# Design review: an antibody Fv against an ESAT-6-like protein

The binder covered a helical, largely polar surface of an ESAT-6-like protein from Eubacteriales, where acidic and basic side chains lay beside a small hydrophobic patch.

Target sequence: MNIKVDLTQLGETIKVYDTAVNDIKTAFSDLDSAINTLKSTDWKSGASRQYFSTYDDSWKQNMIRQQEILEHLKSCLEYARTEYEAVYGKVNTLGQNI

Starting Fv: VH: QVQLQQSDAELVKPGASVKISCKASGYTFVFNEMHWVKQKPEQGLEWIGYINPLNGYTKYNEKFKGKATLTADKSSSTAYMQLNSLTSEDSAVYFCKMGNGRYWGQGTTLTVSS VL: DIVMTQSQKFMSTSLGNRVSVTCKASQNIIKKLAWFQQKPGQSPKTLIYSASNRRSGVPDRFTGSGSGTDFTLTINNVQSEDLAEYFCQQDFWTPYTFGGGTKLEIK

Predicted complex (target, then binder):
Amino acid sequence: MNIKVDLTQLGETIKVYDTAVNDIKTAFSDLDSAINTLKSTDWKSGASRQYFSTYDDSWKQNMIRQQEILEHLKSCLEYARTEYEAVYGKVNTLGQNI
Amino acid sequence: QVQLQQSDAELVKPGASVKISCKASGYTFVFNEMHWVKQKPEQGLEWIGYINPLNGYTKYNEKFKGKATLTADKSSSTAYMQLNSLTSEDSAVYFCKMGNGRYWGQGTTLTVSS
Amino acid sequence: DIVMTQSQKFMSTSLGNRVSVTCKASQNIIKKLAWFQQKPGQSPKTLIYSASNRRSGVPDRFTGSGSGTDFTLTINNVQSEDLAEYFCQQDFWTPYTFGGGTKLEIK
């Protein structure tokens, strides 16, 4: 059985996953900001009204649902981080408190 | 265009609490965490924490746990930071900023006068 | 905590010159670094995000470079309005720490 838990590698993996979740959330917020900027321009037509209605009623609502999923994953990653940091702190403290 | 408008400067006595507001416009409020930053003269910047307005989740710098409480009101697109048990060490300028770091509020000066 | 170090607290230069402000992270932060400009009495202004991406409206004489642990903000053709303090911040892992700042003086 080769079950070796490398606490350093586990910590790095959690950080990489947390960063990836944050990057996805940032992409959603950047798209939303760009759409809101476009809404403030003089592009006002039947086509533009339908495009913004489709965004508000469909795409934005889908992005909100995706954000809820990403927030759940992020909460799991924060829990894992908390457990990792508690274990790492106990190991270091025992090494010092002899 | 994104704007973060913070509440006015506060002058308070030690031991009091204050609540600083940050009203967001120009983006969908629930898509971005709201972060809070402390700046004391000559001491630079410290990250306090963030709130996710979608679900109310908060993360704090350990240094500010118990000192700061972050909340958000989705209906008004406004984030709040309450600072408790104020001392002269809490005198600073406090900023809100969007989580991606691209936009900052104008700052709220807090003076705790003993 | 990830420590962000800006080793030079003060830099002095002349109009038209190039200056480089450095920022070093205590561990690999990939490219999760931002640069801010703060003029006296004002809030910080974002110049660069993700190490090298210039924020809209920021002059192209500002460039960011680096990855991993060593990052640089380069200001080409320094102008008088560039008199400010410059900070880095990592947004890789909480707490999202700042560098100590570098004050740029124009002589």
């Amino acid at each position: 059985m080769n079950i070796k838990v490398d606490l350093t590698q586990l910590g790095e993996t959690i950080k990489v996953y947390d960063t990836a979740v944050n990057d996805i959330k940032t992409a959603f917020s950047d798209l939303d900001s760009a759409i809101n900027t476009l809404k403030s321009t003089d592009w006002k037509s039947g086509a533009s009204r339908q495009y913004f209605s489709t965004y508000d009623d469909s795409w934005k609502q889908n992005m909100i649902r995706q954000q809820e999923i990403l927030e759940h994953l992020k909460s799991c990653l924060e829990y894992a981080r908390t457990e990792y940091e508690a274990v790492y702190g106990k190991v270091n403290t025992l090494g010092q408190n002899i | 265009q994104v704007q973060l408008q913070q509440s006015d400067a506060e002058l308070v006595k030690p031991g009091a609490s204050v609540k600083i507001s940050c009203k967001a416009s120009g983006y969908t409020f629930v898509f971005n965490e709201m972060h809070w930053v402390k700046q004391k003269p000559e001491q630079g910047l410290e990250w306090i924490g963030y709130i996710n307005p979608l679900n109310g989740y908060t993360k704090y710098n350990e240094k500010f746990k118990g000192k700061a409480t972050l909340t958000a009101d989705k209906s008004s697109s406004t984030a709040y930071m309450q600072l408790n048990s104020l001392t002269s060490e809490d005198s600073a300028v406090y900023f809100c900023k969007m989580g991606n770091g691209r936009y900052w509020g104008q700052g709220t000066t807090l003076t705790v006068s003993s | 905590d990830i420590v962000m170090t800006q080793s030079q607290k003060f830099m002095s230069t002349s109009l038209g010159n190039r200056v480089s402000v450095t920022c070093k992270a205590s561990q690999n932060i990939i490219k999760k670094l931002a640069w801010f400009q703060q003029k006296p009495g004002q809030s910080p202004k974002t110049l660069i995000y993700s190490a090298s991406n210039r924020r809209s409206g920021v002059p192209d004489r500002f460039t960011g470079s680096g990855s991993g642990t060593d990052f640089t903000l380069t200001i080409n053709n320094v102008q008088s309005e560039d008199l400010a303090e410059y900070f880095c911040q990592q947004d890789f892992w909480t707490p999202y720490t700042f560098g100590g700042g570098t004050k740029l003086e124009i002589k």

All structures and outcomes here were predicted by a model, and none was verified by experiment. H: and L: mark the binder's heavy and light chains, and target residues have no prefix. Numbering is sequential along each chain. Each mutant was made from, and compared with, the baseline, the best design up to that point.

## 1. H:Y27N

The H:Y27N variant was predicted to bind the target far worse. In CDR-H1, H:Y27 had only grazed D32, S33 and N36, and the mutant could not be placed reliably. Such light contacts did not explain the loss, though the ring may have supported the loop's shape.

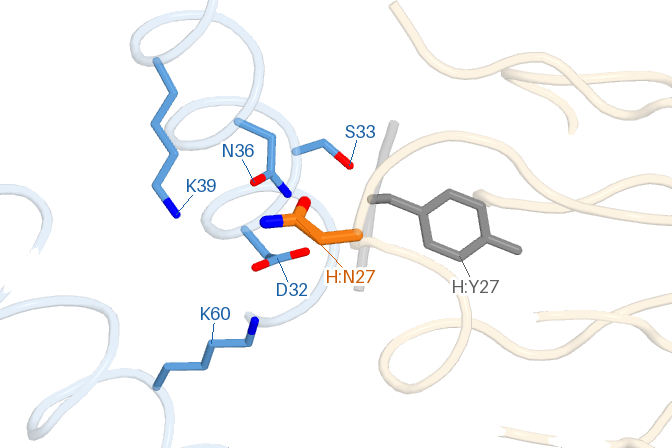
H:Y27N overlaid on the baseline pose near D32, S33 and N36, with the old side chain gray, the new one orange and target residues blue. Throughout, dashed lines are the polar contacts of just the one model drawn; some don't hold up in repeat predictions, and the text doesn't count them.

## 2. H:E33L and L:F92H

The binder was altered by H:E33L and L:F92H, and its modelled grip loosened. H:E33 had formed a salt bridge with K25, despite lying near the like-charged E71, while L:F92 had rested against K15 and T19. No dependable pose emerged, and either swap could have been responsible.

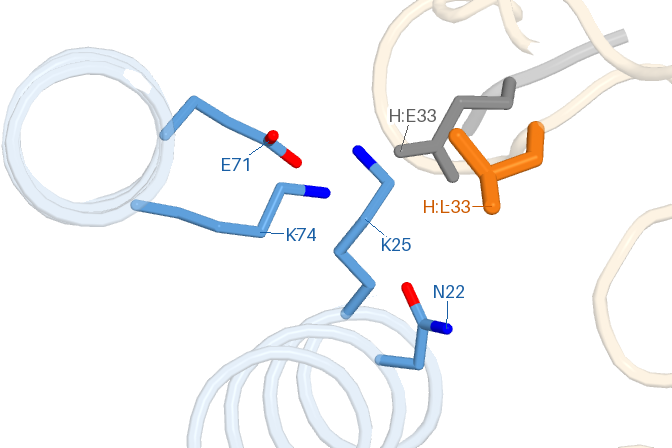
H:E33L beside N22, K25, E71 and K74.

## 3. H:L54P and L:T94D

For H:L54P with L:T94D, the predicted call was reduced binding. In CDR-H2, H:L54 had packed against Q67 and E68, whereas L:T94 had merely brushed R81. Proline may have strained the loop, but the mutant's placement was uncertain and the swaps were not separated.

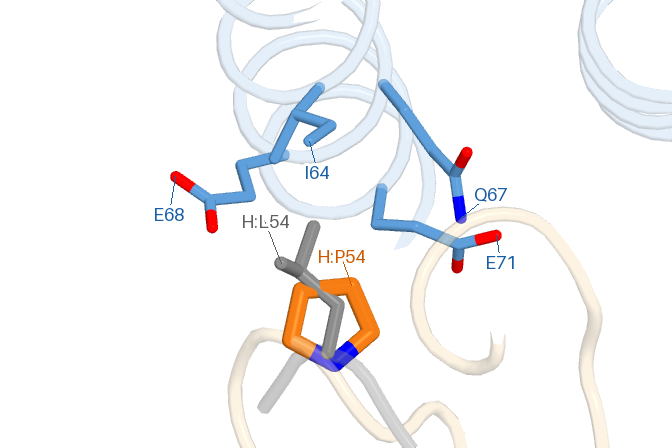
H:L54P beside I64, Q67, E68 and E71.

## 4. L:F92I

The L:F92I variant lost predicted affinity. The CDR-L3 phenylalanine had lain against K15 and T19, and the mutant had no trustworthy pose. Since isoleucine is also hydrophobic, the ring's flat shape or reach probably mattered.

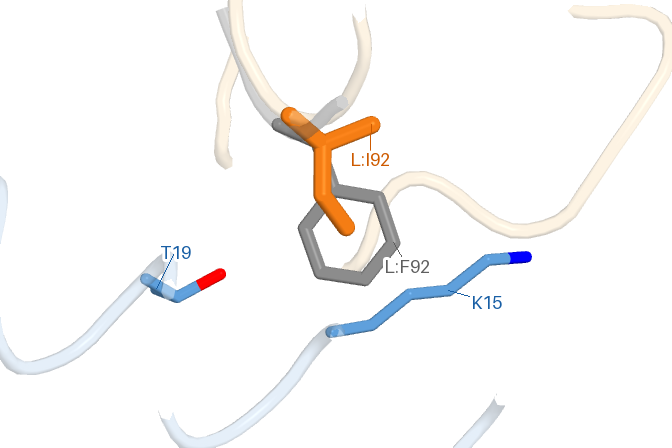
L:F92I beside K15 and T19.

## 5. H:G26T and H:N100S

In the mutant with H:G26T and H:N100S, computed binding was greatly diminished. H:G26 had skimmed N36, and H:N100 had lightly touched T26, S29 and D30. These contacts explained little, and the new ones could not be assigned. The loop may have needed glycine's backbone freedom, but the serine could also have contributed.

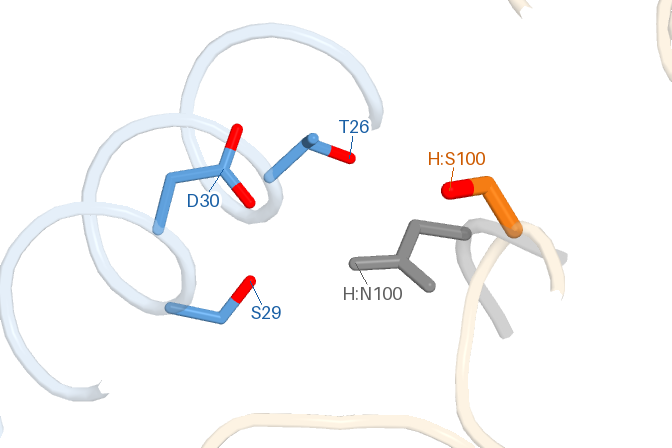
H:N100S overlaid on the baseline pose near T26, S29 and D30.

## 6. H:F31I and L:K32P

The variant with H:F31I and L:K32P was expected to bind far worse. H:F31 had nestled among S29, D32, K60, M63, I64 and Q67. In CDR-L1, L:K32 had leaned on T19 and formed a salt bridge with D23. Disturbing both sites plausibly explained why no convincing pose remained.

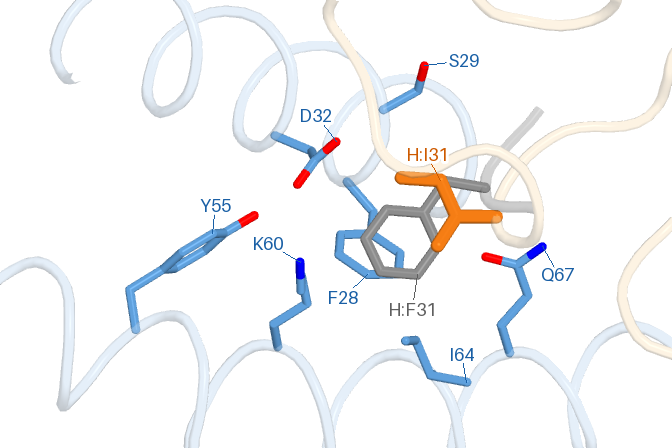
H:F31I among F28, S29, D32, K60, I64 and Q67.

## 7. H:F31L

The H:F31L swap tightened the binder's predicted grip. Leucine kept the packing against D32, K60, M63 and I64, gave up S29, and met Q67 through a backbone hydrogen bond. H:L54 also gained contact with I64. The smaller hydrophobic side chain may have let the loops settle closer, and this mutant became the baseline.

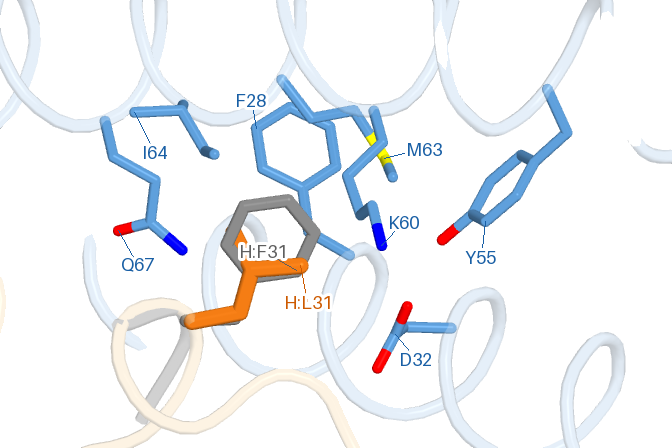
H:F31L among D32, K60, M63, I64 and Q67.

## 8. H:Y27L and H:L31N

For H:Y27L with H:L31N, the prediction was sharply reduced binding, with no reliable pose. H:Y27 had touched the target only lightly, while H:L31 had covered the patch around M63 and I64. Polar asparagine probably suited that patch poorly, although losing the tyrosine had already been costly by itself.

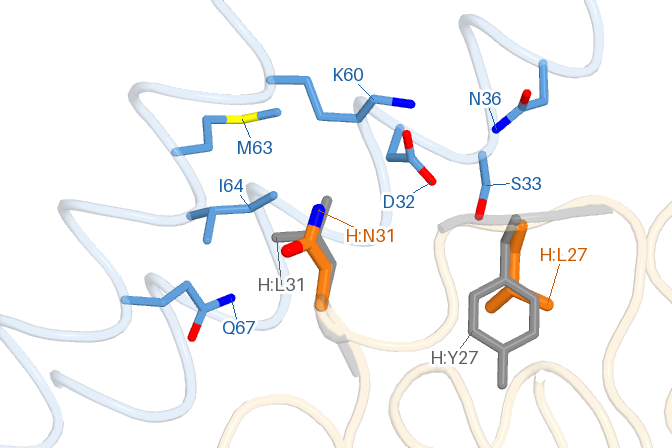
H:L31N and H:Y27L overlaid on the baseline pose near D32, N36, M63 and I64.

## 9. H:L54K and L:W93Y

The variant with H:L54K and L:W93Y gained predicted affinity. H:L54 had packed against I64 and E68. Lysine kept the E68 contact and added a salt bridge with E71 and a hydrogen bond to Q67, which plausibly outweighed its closeness to the positive K25. L:Y93 retained the tryptophan's contact with K15 but not with D18.

CDR-H1 contacts shifted too. H:G26 gained a backbone hydrogen bond to N36, H:N32 packed against K25, and H:L31 exchanged M63 and I64 for S29. Both swaps entered the baseline, their separate contributions unresolved by this mutant.

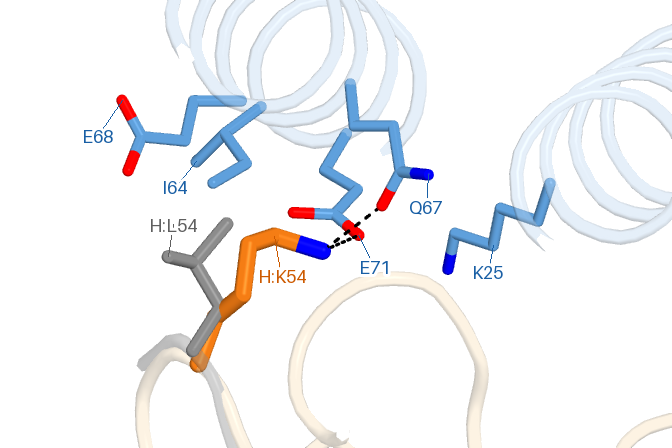
H:L54K beside K25, Q67, E68 and E71.

## 10. H:K54L and H:N100K

With H:K54L and H:N100K, modelled binding was greatly diminished, and the binder's position became uncertain. Leucine could not reproduce the polar bonds of H:K54 to E71 and Q67, a likely cost. H:N100 had only brushed N22, so the effect of lysine there was unclear.

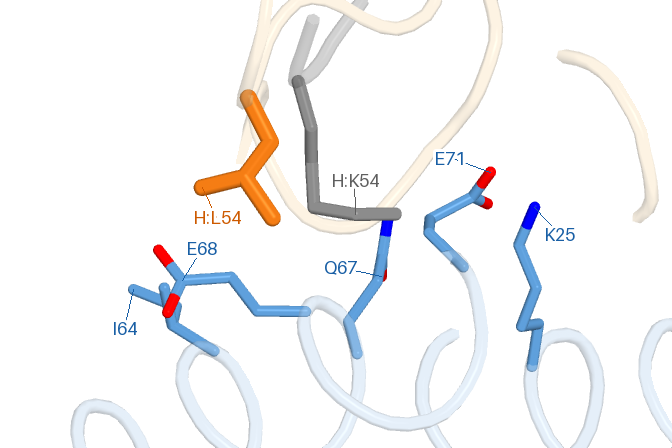
H:K54L beside K25, Q67, E68 and E71.

## 11. L:K32Y

The L:K32Y variant bound the target worse in the model. Tyrosine kept the contact with T19 and packed against D23, but replaced the salt bridge to D23 with a hydrogen bond. Elsewhere, H:N100 took over from H:N32 in bonding to T26, and L:F92 reached V16. The extra packing apparently did not repay the lost positive charge.

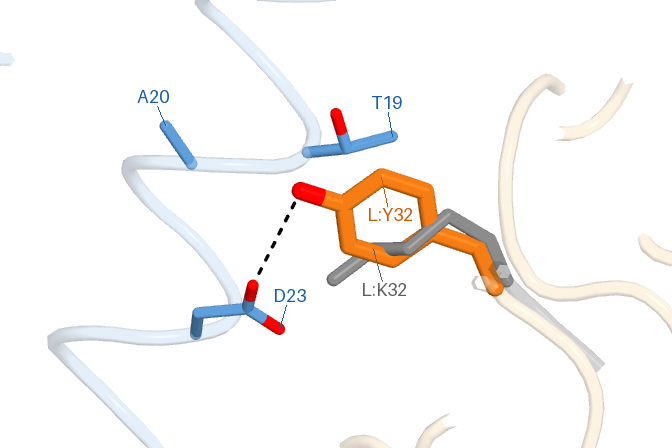
L:K32Y beside T19, A20 and D23.

## 12. L:K32S and L:Y96N

Altering the binder by L:K32S and L:Y96N greatly loosened its computed grip and left no credible pose. Serine lacked the length and charge with which L:K32 had engaged T19 and D23. L:Y96 had hydrogen-bonded to N22, which the shorter asparagine might not have reached. Either loss could have mattered.

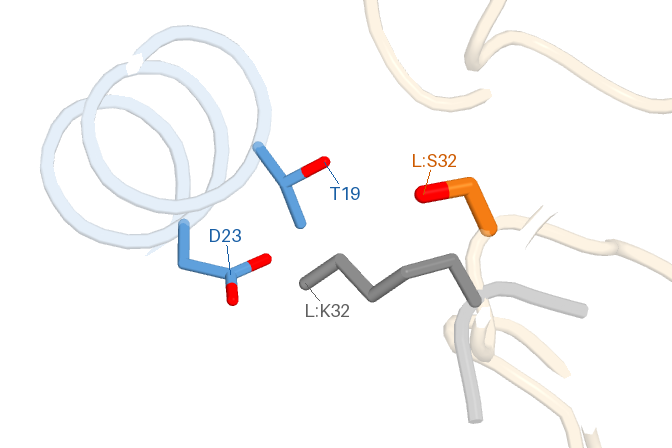
L:K32S beside T19 and D23.

## 13. H:Y27I and H:L31M

For H:Y27I with H:L31M, the predicted call was much weaker binding. H:Y27 had by then packed against S33, whereas isoleucine only grazed N36. Methionine kept leucine's contacts with D32 and Q67, left S29, and reached F28, K60, M63 and I64. H:N100 also gained packing against T26.

However, H:G26 lost its bond to N36, and H:N32 lost its contacts with K25 and T26. Filling the hydrophobic patch seemingly could not offset a poorer fit along the rest of CDR-H1.

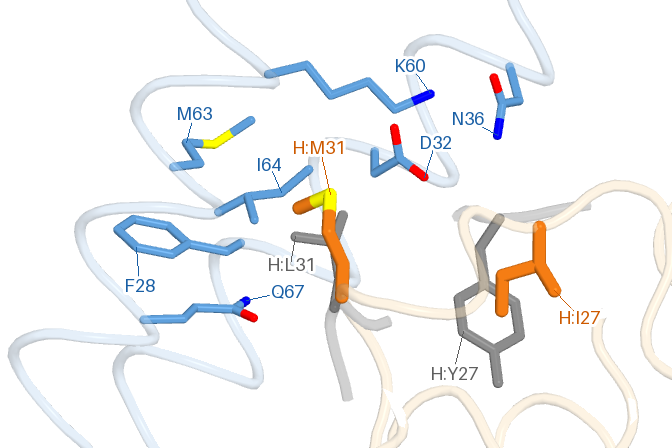
H:L31M and H:Y27I near F28, D32, N36, M63 and I64.

## 14. H:R102K and L:K32R

The variant with H:R102K and L:K32R gained computed affinity. L:R32 preserved the contact with T19 and the salt bridge with D23. In CDR-H3, H:R102 had packed against T26 and paired with D30, but lysine made no lasting contact. H:N100 gained a hydrogen bond to T26, while L:Y96 lost its bond to N22.

These contacts did not readily explain the gain, though arginine's broad charged group may have suited D23 better. Both swaps were carried into the baseline.

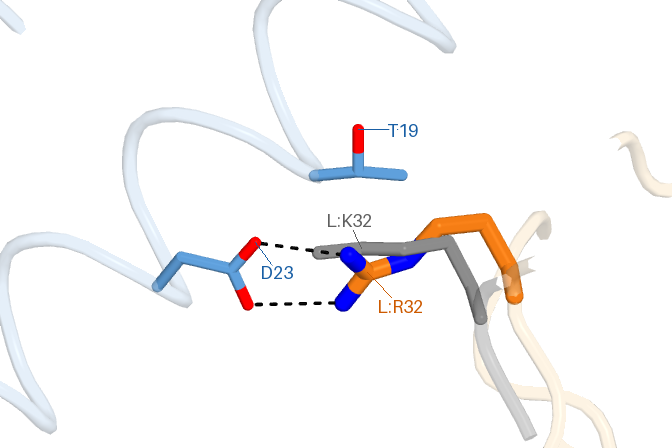
L:K32R beside T19 and D23.

## 15. L:R32L and L:F92L

In the mutant with L:R32L and L:F92L, predicted binding fell steeply. The swaps removed the charge paired with D23 and the ring resting on K15, and no reliable pose was found. This agreed with earlier single swaps at both positions, without showing which loss cost more.

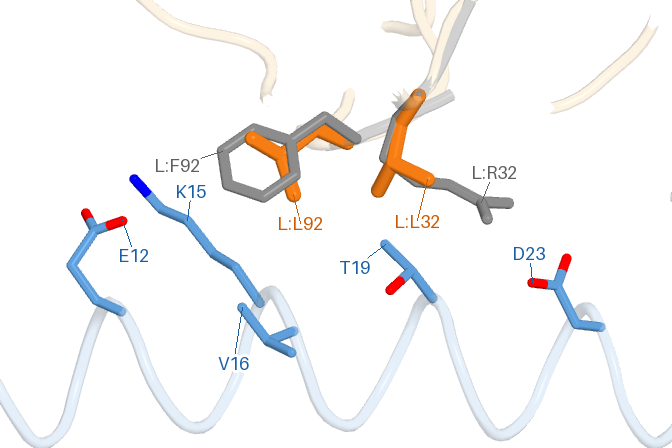
L:R32L and L:F92L overlaid on the baseline pose near K15, T19 and D23.

## 16. H:K54L

The H:K54L variant was predicted to bind far worse. Leucine packed against I64 and E68 but gave up the salt bridge with E71 and the hydrogen bond to Q67. This lone reversal isolated the lysine's value, suggesting that its polar bonds outweighed both the hydrophobic contact and any repulsion from K25.

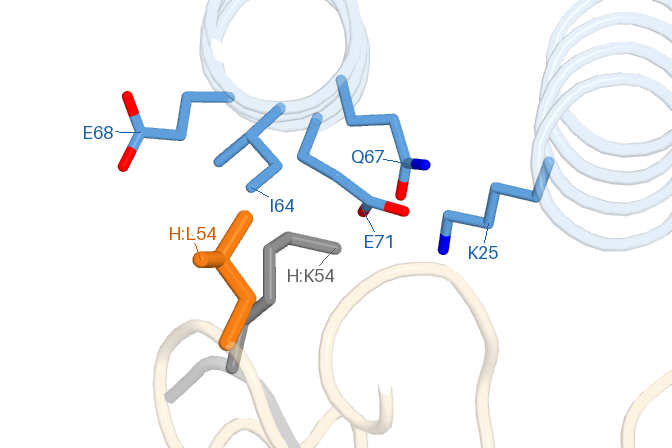
H:K54L beside K25, I64, Q67, E68 and E71.

## 17. H:Y27L and L:Y93E

The binder was altered by H:Y27L and L:Y93E, and its expected grip loosened greatly. H:L27 still grazed D32 and N36 but no longer S29 or S33. Glutamate made no stable contact where L:Y93 had packed against K15, despite its complementary charge.

H:L31 traded F28 and S29 for I64, and H:N32 lost its packing against K25. A new salt bridge from H:K102 to D30 and packing of H:N100 against T26 evidently did not compensate.

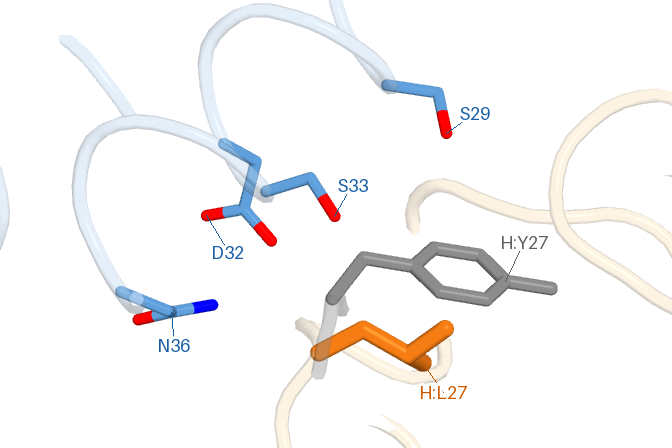
H:Y27L beside S29, D32, S33 and N36.

## The resulting design

Mutant 14 was the best overall, with far better predicted binding than the start and a confidently modelled interface. It carried H:F31L, H:L54K, H:R102K, L:K32R and L:W93Y.

Final Fv: VH: QVQLQQSDAELVKPGASVKISCKASGYTFVLNEMHWVKQKPEQGLEWIGYINPKNGYTKYNEKFKGKATLTADKSSSTAYMQLNSLTSEDSAVYFCKMGNGKYWGQGTTLTVSS VL: DIVMTQSQKFMSTSLGNRVSVTCKASQNIIKRLAWFQQKPGQSPKTLIYSASNRRSGVPDRFTGSGSGTDFTLTINNVQSEDLAEYFCQQDFYTPYTFGGGTKLEIK

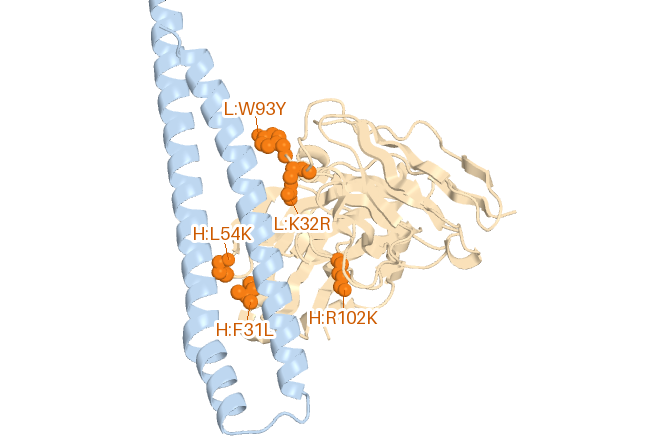
The final complex, with the target pale blue, the binder pale orange and side chains that differ from the start as orange spheres.

## What the target wanted

The predictions favored long, positive side chains facing the target's acids: lysine at H:54 for E71, and arginine or lysine at L:32 for D23. They preferred leucine to phenylalanine at H:31, which finally sat against F28, S29 and D32. Around it, H:G26, H:T28 and H:N32 supplied hydrogen bonds, and H:E33 paired with K25. Aromatic rings at L:92 and L:93 covered K15, though only L:92 was tested alone.

The predictions argued against removing the positive charge at H:54 or L:32, or the ring at L:92. They also favored keeping H:Y27, since every mutant lacking it fared far worse despite its modest contacts. Extra packing and a salt bridge to D30 did not reliably help when CDR-H1 lost contacts elsewhere.